Designing a minibinder for a phage DUF4183 domain

The chemical problem at this site was how to grip a surface made mostly of loops, with one short stretch of strand. It mixed small polar side chains and exposed backbone, which offered hydrogen bonds, with scattered nonpolar residues such as proline and isoleucine.

The target was a DUF4183 domain-containing protein from an uncultured Caudovirales phage: MAVFLSPFGGAGWQFFNNDGTVLWGGKIYTYAAGTNTPQATYTTSAGSIAHTNPIILNSAGRVSTGEIWLLSTSAYKFVLNTSADVLIATYDNVWGIGAAGGSEAITPIIYNATGTGSQTTFGLGSTPTNENLTNIYINGVYQQKNTYLLSGANLVFSTAPPVTSLIEVSFT

The starting binder was a helical protein of 64 residues: DEYDERFYARPILEFIADSMKALGLPASREQLEGHLQQYALAMGDDDPEPSEESIEELRELVEA

All structures and effects on binding were computed with a model rather than measured. Each trial made one or more swaps in the best design so far, called the template, and was compared with it.

Trial 1. The binder received R to Y at position 6 and A to G at position 9, both in a loop, and H to L at position 35 in helix 2. Computed binding went up, and this became the template. H35 had rested against target A50 and T52, whereas L35 lay against H51 and T52. Binder F15 and S19 also reached T52, while Q38 lost target T43. Leucine may have allowed closer packing around T52, although the loop swaps, which made no steady contact, could have contributed.

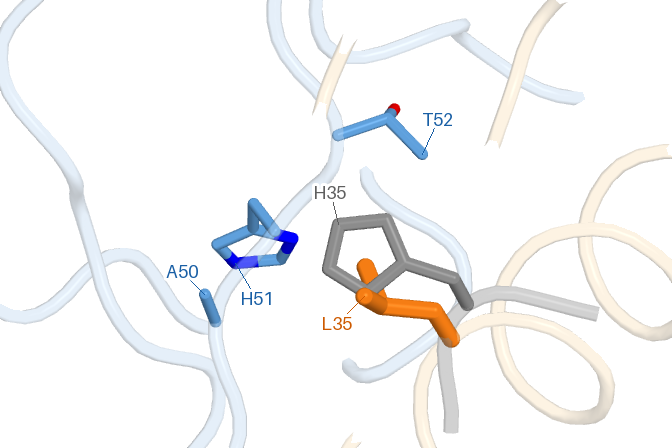
H to L at binder position 35 beside target A50, H51 and T52, with the old side chain gray, the new one orange and the target blue. Here and below, any dashes link polar atoms that lie close in one sampled model; the text follows the consensus of the predictions, so the two can differ.

Trial 2. P to E at position 11, in helix 1, was predicted to be tolerated, with little change, and the template stayed. Neither side chain held a contact with the target. Binder L35 lost its contact with target H51 at no evident cost.

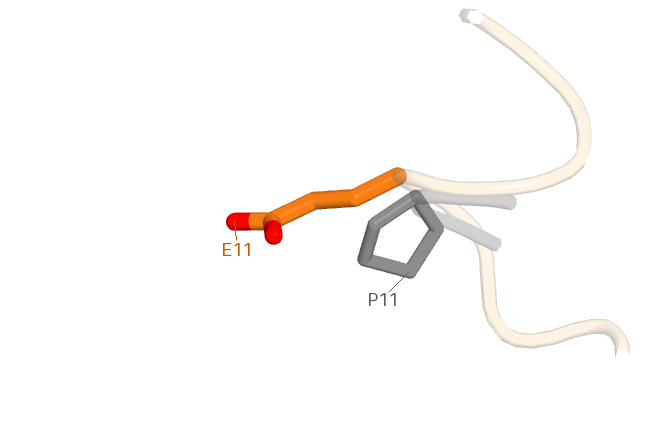
P to E at binder position 11, with no target residue close enough to draw.

Trial 3. P to E at position 11 was paired with R to D at position 29 in helix 2, and the pair underperformed in silico. Neither position engaged the target before or after. Since E11 alone had been tolerated, the charge reversal at 29, or the combination, was the likely cause.

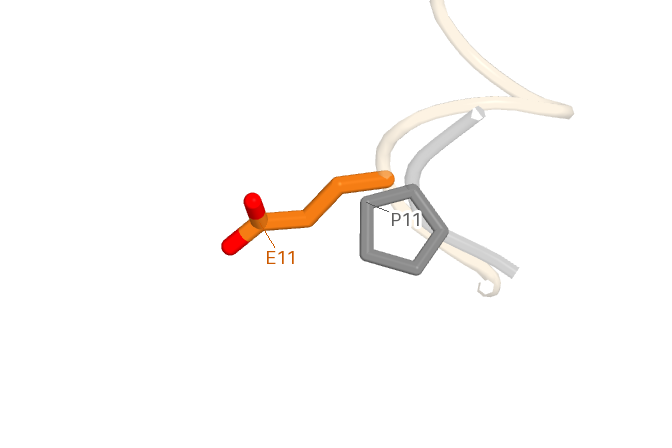
P to E at binder position 11, with no target residue in range.

Trial 4. Three swaps came together: L to M at position 23 in helix 1, L to M at position 25 in the following loop, and Q to L at position 31 in helix 2. Computed binding fell sharply, and no reliable pose emerged. L23 had fitted against target P38, Q39, A40 and N53, and L25 against A50. Q31 had hydrogen-bonded to the backbone of target S48 and A50, which a leucine side chain cannot do, but the methionines may also have mattered.

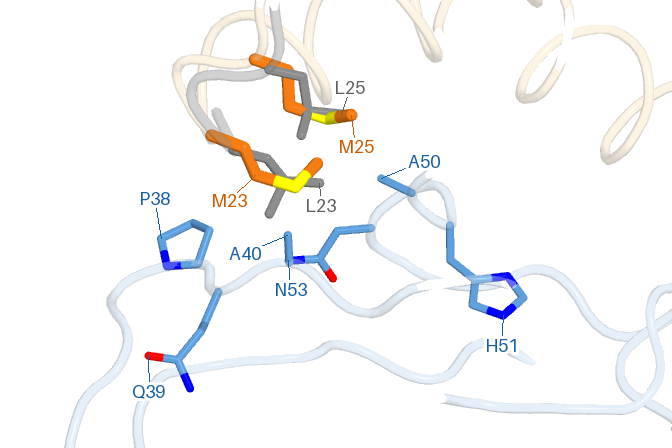
L to M at binder positions 23 and 25, overlaid on the earlier pose near target P38, Q39, A40, A50, H51 and N53.

Trial 5. A to L at position 22 in helix 1, with Q to N at position 31 and Y to H at position 39 in helix 2, was predicted to be severely damaging. The binder could not be placed with confidence. Leucine may have crowded target P38, where A22 had sat, and the shorter asparagine may have fallen short of the S48 and A50 backbone. Y39 had only grazed target I56.

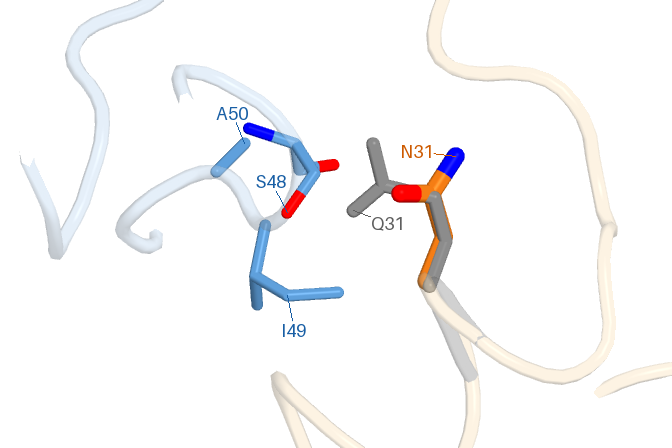
Q to N at binder position 31, overlaid on the earlier pose beside target S48, I49 and A50.

Trial 6. With I to D at position 12 in helix 1, the binder outperformed the template in silico and replaced it. Neither residue touched the target steadily, but the backbone of binder Q38 gained a hydrogen bond to target S64, and binder M43 settled against I56. The effect appeared indirect, perhaps because aspartate suits the start of a helix.

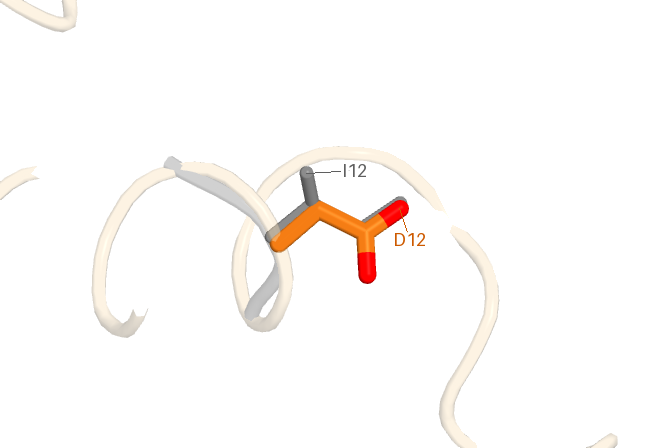
I to D at binder position 12, with no target residue near enough to show.

Trial 7. The swaps were F to G at position 15 in helix 1, L to F at loop position 25, and Q to E at position 38 in helix 2. Computed binding dropped steeply, leaving no dependable pose. Glycine removed the ring that had covered target T52, P54 and I56, and phenylalanine added bulk where L25 had met A50. Q38 had hydrogen-bonded to target H51 and the backbone of A50 and T52, and glutamate lacks its amide donor. Any of these could have been responsible.

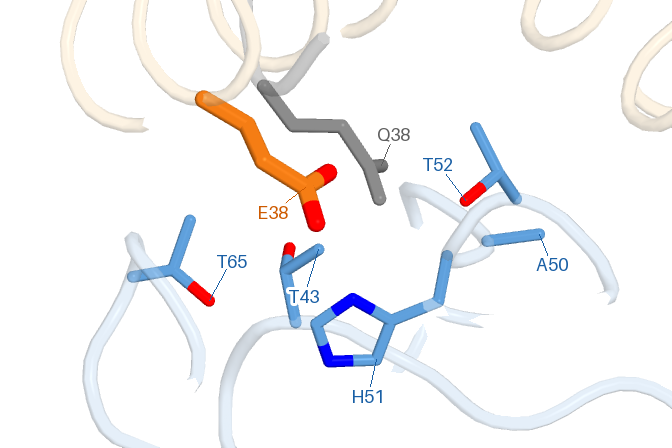
Q to E at binder position 38 among target T43, A50, H51, T52 and T65.

Trial 8. I to V at position 16 in helix 1, plus E to S at position 30 and L to F at position 35 in helix 2, underperformed badly in silico. V16 lost a faint contact with target T52, and S30 only brushed I49, where E30 had packed. F35 spread over target A50, H51 and T52, and binder Q38, Y39 and L41 gained packing. However, F15 and S19 left T52, and Q38 lost its bond to S64. The larger ring may have displaced helix 1.

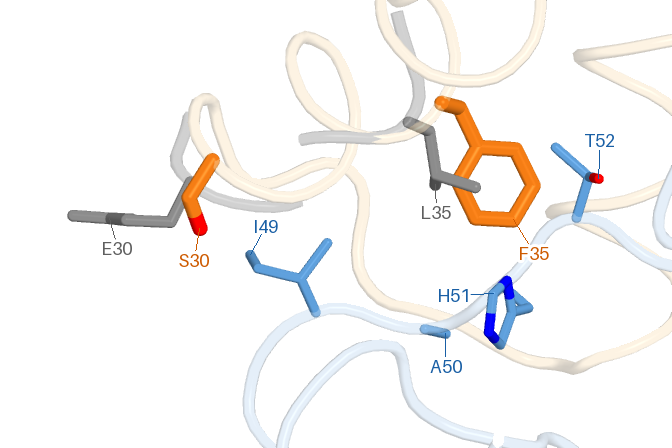
L to F at binder position 35 and E to S at position 30, near target I49, A50, H51 and T52.

Trial 9. This variant combined F to E at loop position 7, D to P at position 12, and L to H at position 35. Computed binding went far down. Positions 7 and 12 stayed off the target, while H35 traded packing on H51 for packing and a backbone hydrogen bond at A50. The bond to target S64 shifted from binder Q38 to L41 and A42, and Q38 regained T43, but S19 lost T52 and M43 lost I56. Contacts gained in trials 1 and 6 thus disappeared, though no swap was isolated.

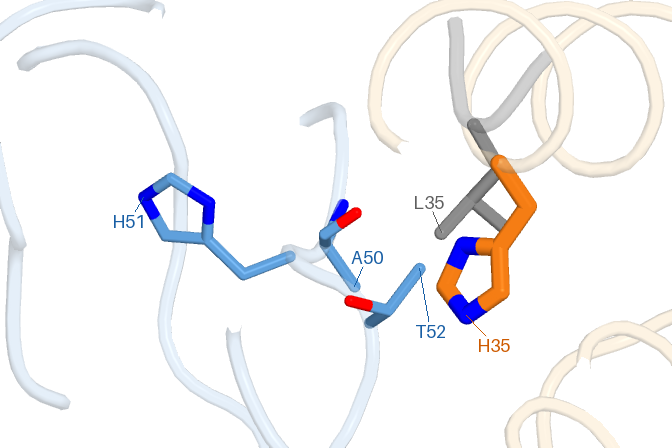
L to H at binder position 35 beside target A50, H51 and T52.

Trial 10. A to V at position 22 with Q to V at position 31 was predicted to be highly damaging, and the binder's placement became uncertain. Valine put a branched, helix-disfavoring side chain next to target P38, and at 31 it could not replace the hydrogen bonds to S48 and A50.

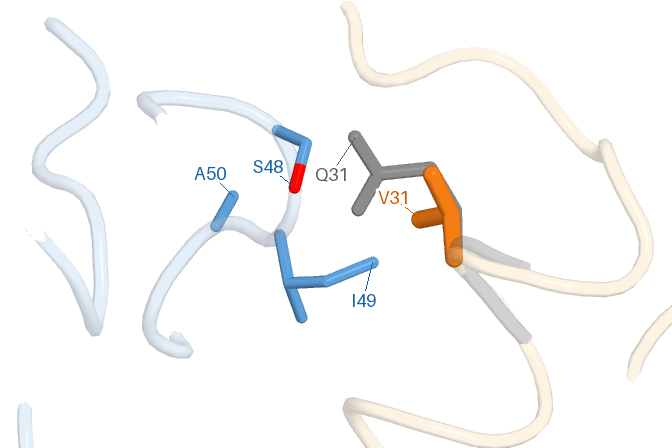
Q to V at binder position 31, overlaid on the earlier pose near target S48, I49 and A50.

Trial 11. When A to V at position 22 accompanied M to R at position 43 in helix 2, computed binding again fell heavily, with no trustworthy pose. Valine may have fitted poorly against target P38, or charged arginine may have been a poor substitute for methionine against nonpolar I56.

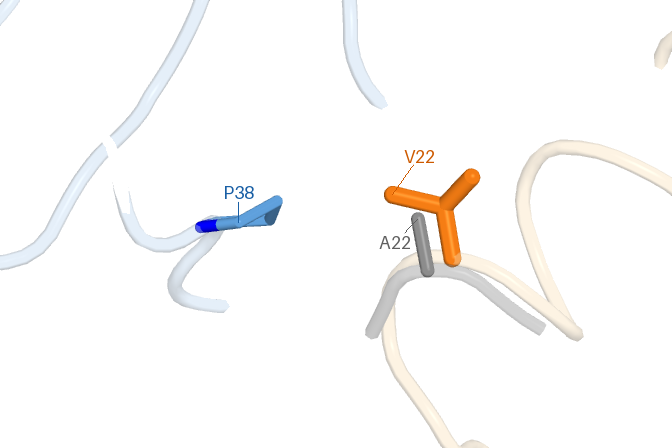
A to V at binder position 22 next to target P38.

Trial 12. A to N at position 42 in helix 2 was predicted to be very damaging on its own, and no convincing complex formed in the model. Alanine had packed against target I56, so the larger, polar amide probably did not fit that close, nonpolar contact.

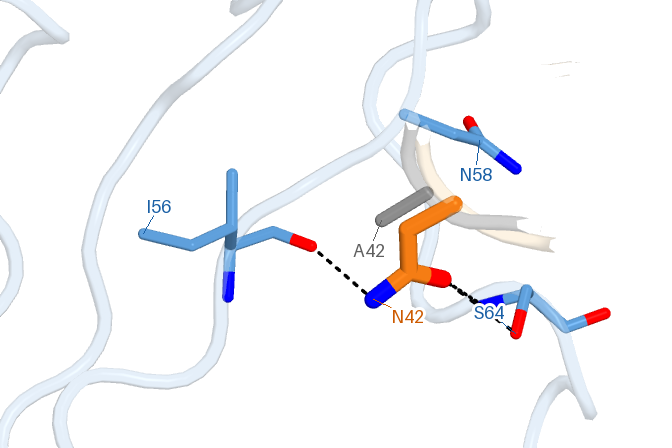
A to N at binder position 42 near target I56, N58 and S64.

Trial 13. F to L at position 15 underperformed by a wide margin in silico, leaving the pose unresolved. Leucine kept the hydrophobic character, which suggested that spanning target T52, P54 and I56 required the broad, flat ring.

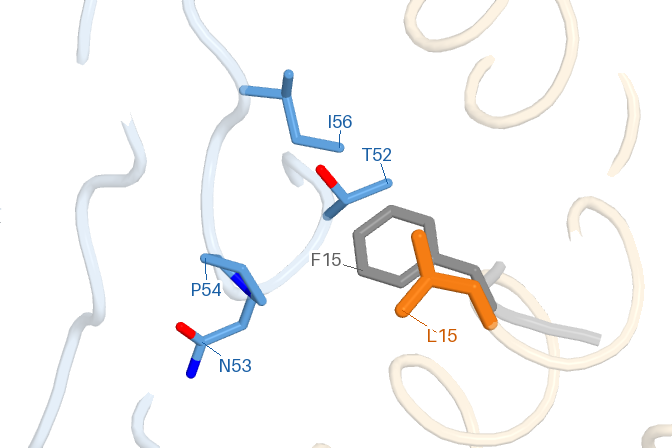
F to L at binder position 15 beside target T52, N53, P54 and I56.

Trial 14. E to S at loop position 5 and E to A at position 53 in helix 3 were together predicted to be advantageous, and both entered the template. The swaps removed negative charge, but neither position touched the target steadily, so contacts did not explain the gain.

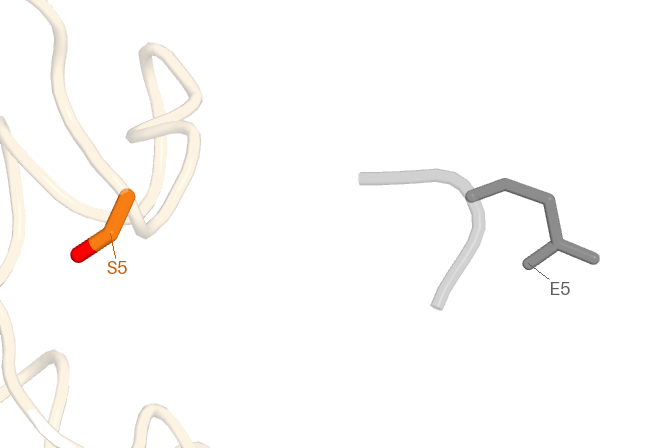
E to S at binder position 5, with the old binder overlaid on the new pose and no target residue in range.

Trial 15. After S to T at loop position 28, Q to E at position 37 in helix 2, and E to R at position 60 in helix 3, computed binding went down. None of these residues, old or new, engaged the target. Binder L35 lost target H51, but that loss had been harmless in trial 2, so the cause remained unclear.

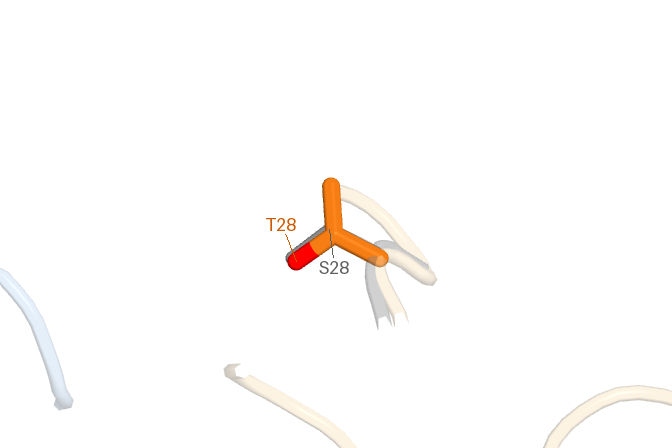
S to T at binder position 28, with no target residue close enough to draw.

Trial 16. A to P at position 22 with A to L at position 42 underperformed severely in silico. P22 still met target P38, and L42 reached N58 as well as I56. Binder Q31 gained packing on I49 and A50 but lost its hydrogen bond to S48, and F15 came off T52 and P54. Proline may have distorted helix 1, or leucine may have wedged the surfaces apart.

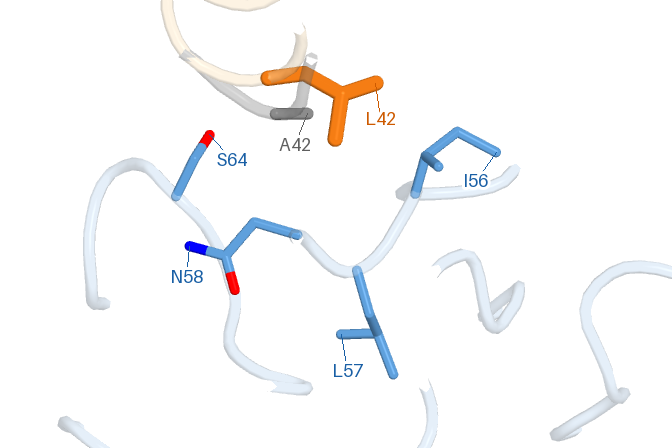
A to L at binder position 42 near target I56, L57, N58 and S64.

Trial 17. S to T at position 28 alone left computed binding essentially unchanged and was not kept. Neither residue had a steady target contact. This pointed to the charge swaps, or their combination with T28, as the trouble in trial 15.

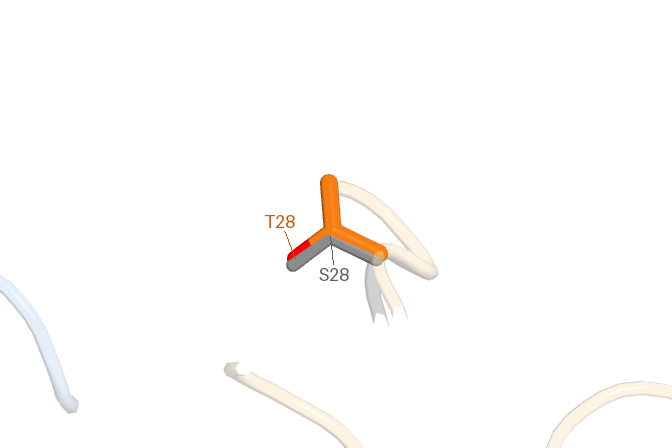
S to T at binder position 28, with no target residue nearby.

Trial 18. F to P at loop position 7 with D to R at position 18 in helix 1 was predicted to be damaging. Both positions lacked steady target contacts before and after, and the loss of binder L35 from target H51 was too inconclusive to explain the result.

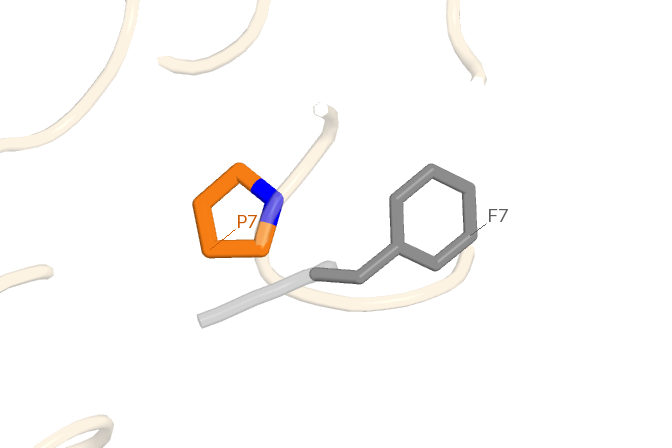
F to P at binder position 7, with no target residue in range.

The best design came from trial 14 and carried S5, Y6, G9, D12, L35 and A53. It far outperformed the start in silico and had a confidently predicted interface: DEYDSYFYGRPDLEFIADSMKALGLPASREQLEGLLQQYALAMGDDDPEPSEASIEELRELVEA

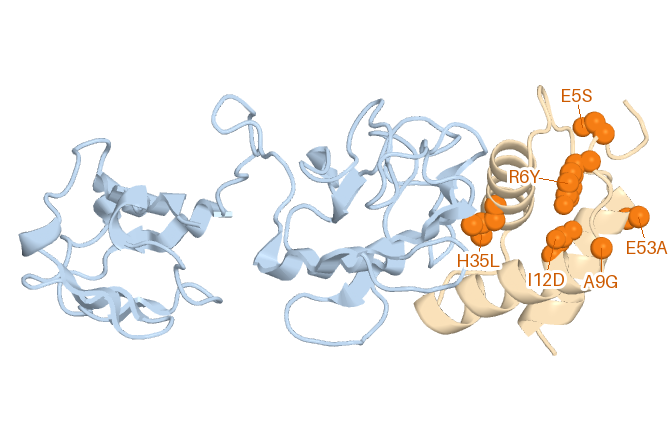
The final complex, with the target pale blue, the binder pale orange and side chains that differ from the start as orange spheres.

For this target, the predictions favored an aromatic ring at binder position 15, across target T52, P54 and I56, and a small alanine at 42 against I56. Single swaps supported both. The remaining preferences rested on combined swaps and modelled contacts. They favored glutamines at binder positions 31 and 38 for hydrogen bonds to the target's S48 to T52 loop, leucine at 35 against H51 and T52, and alanine at 22 against P38. Binder S19 bonded to the backbone of target N53, while L23, L25, E30 and M43 completed the packing.

The predictions argued against shrinking F15, enlarging A22 or A42, and replacing either glutamine. Extra contacts did not help when F15 lost its seat on the target. Positions away from the interface also mattered, as D12 showed, but their computed effects went both ways and could not be read from contacts alone.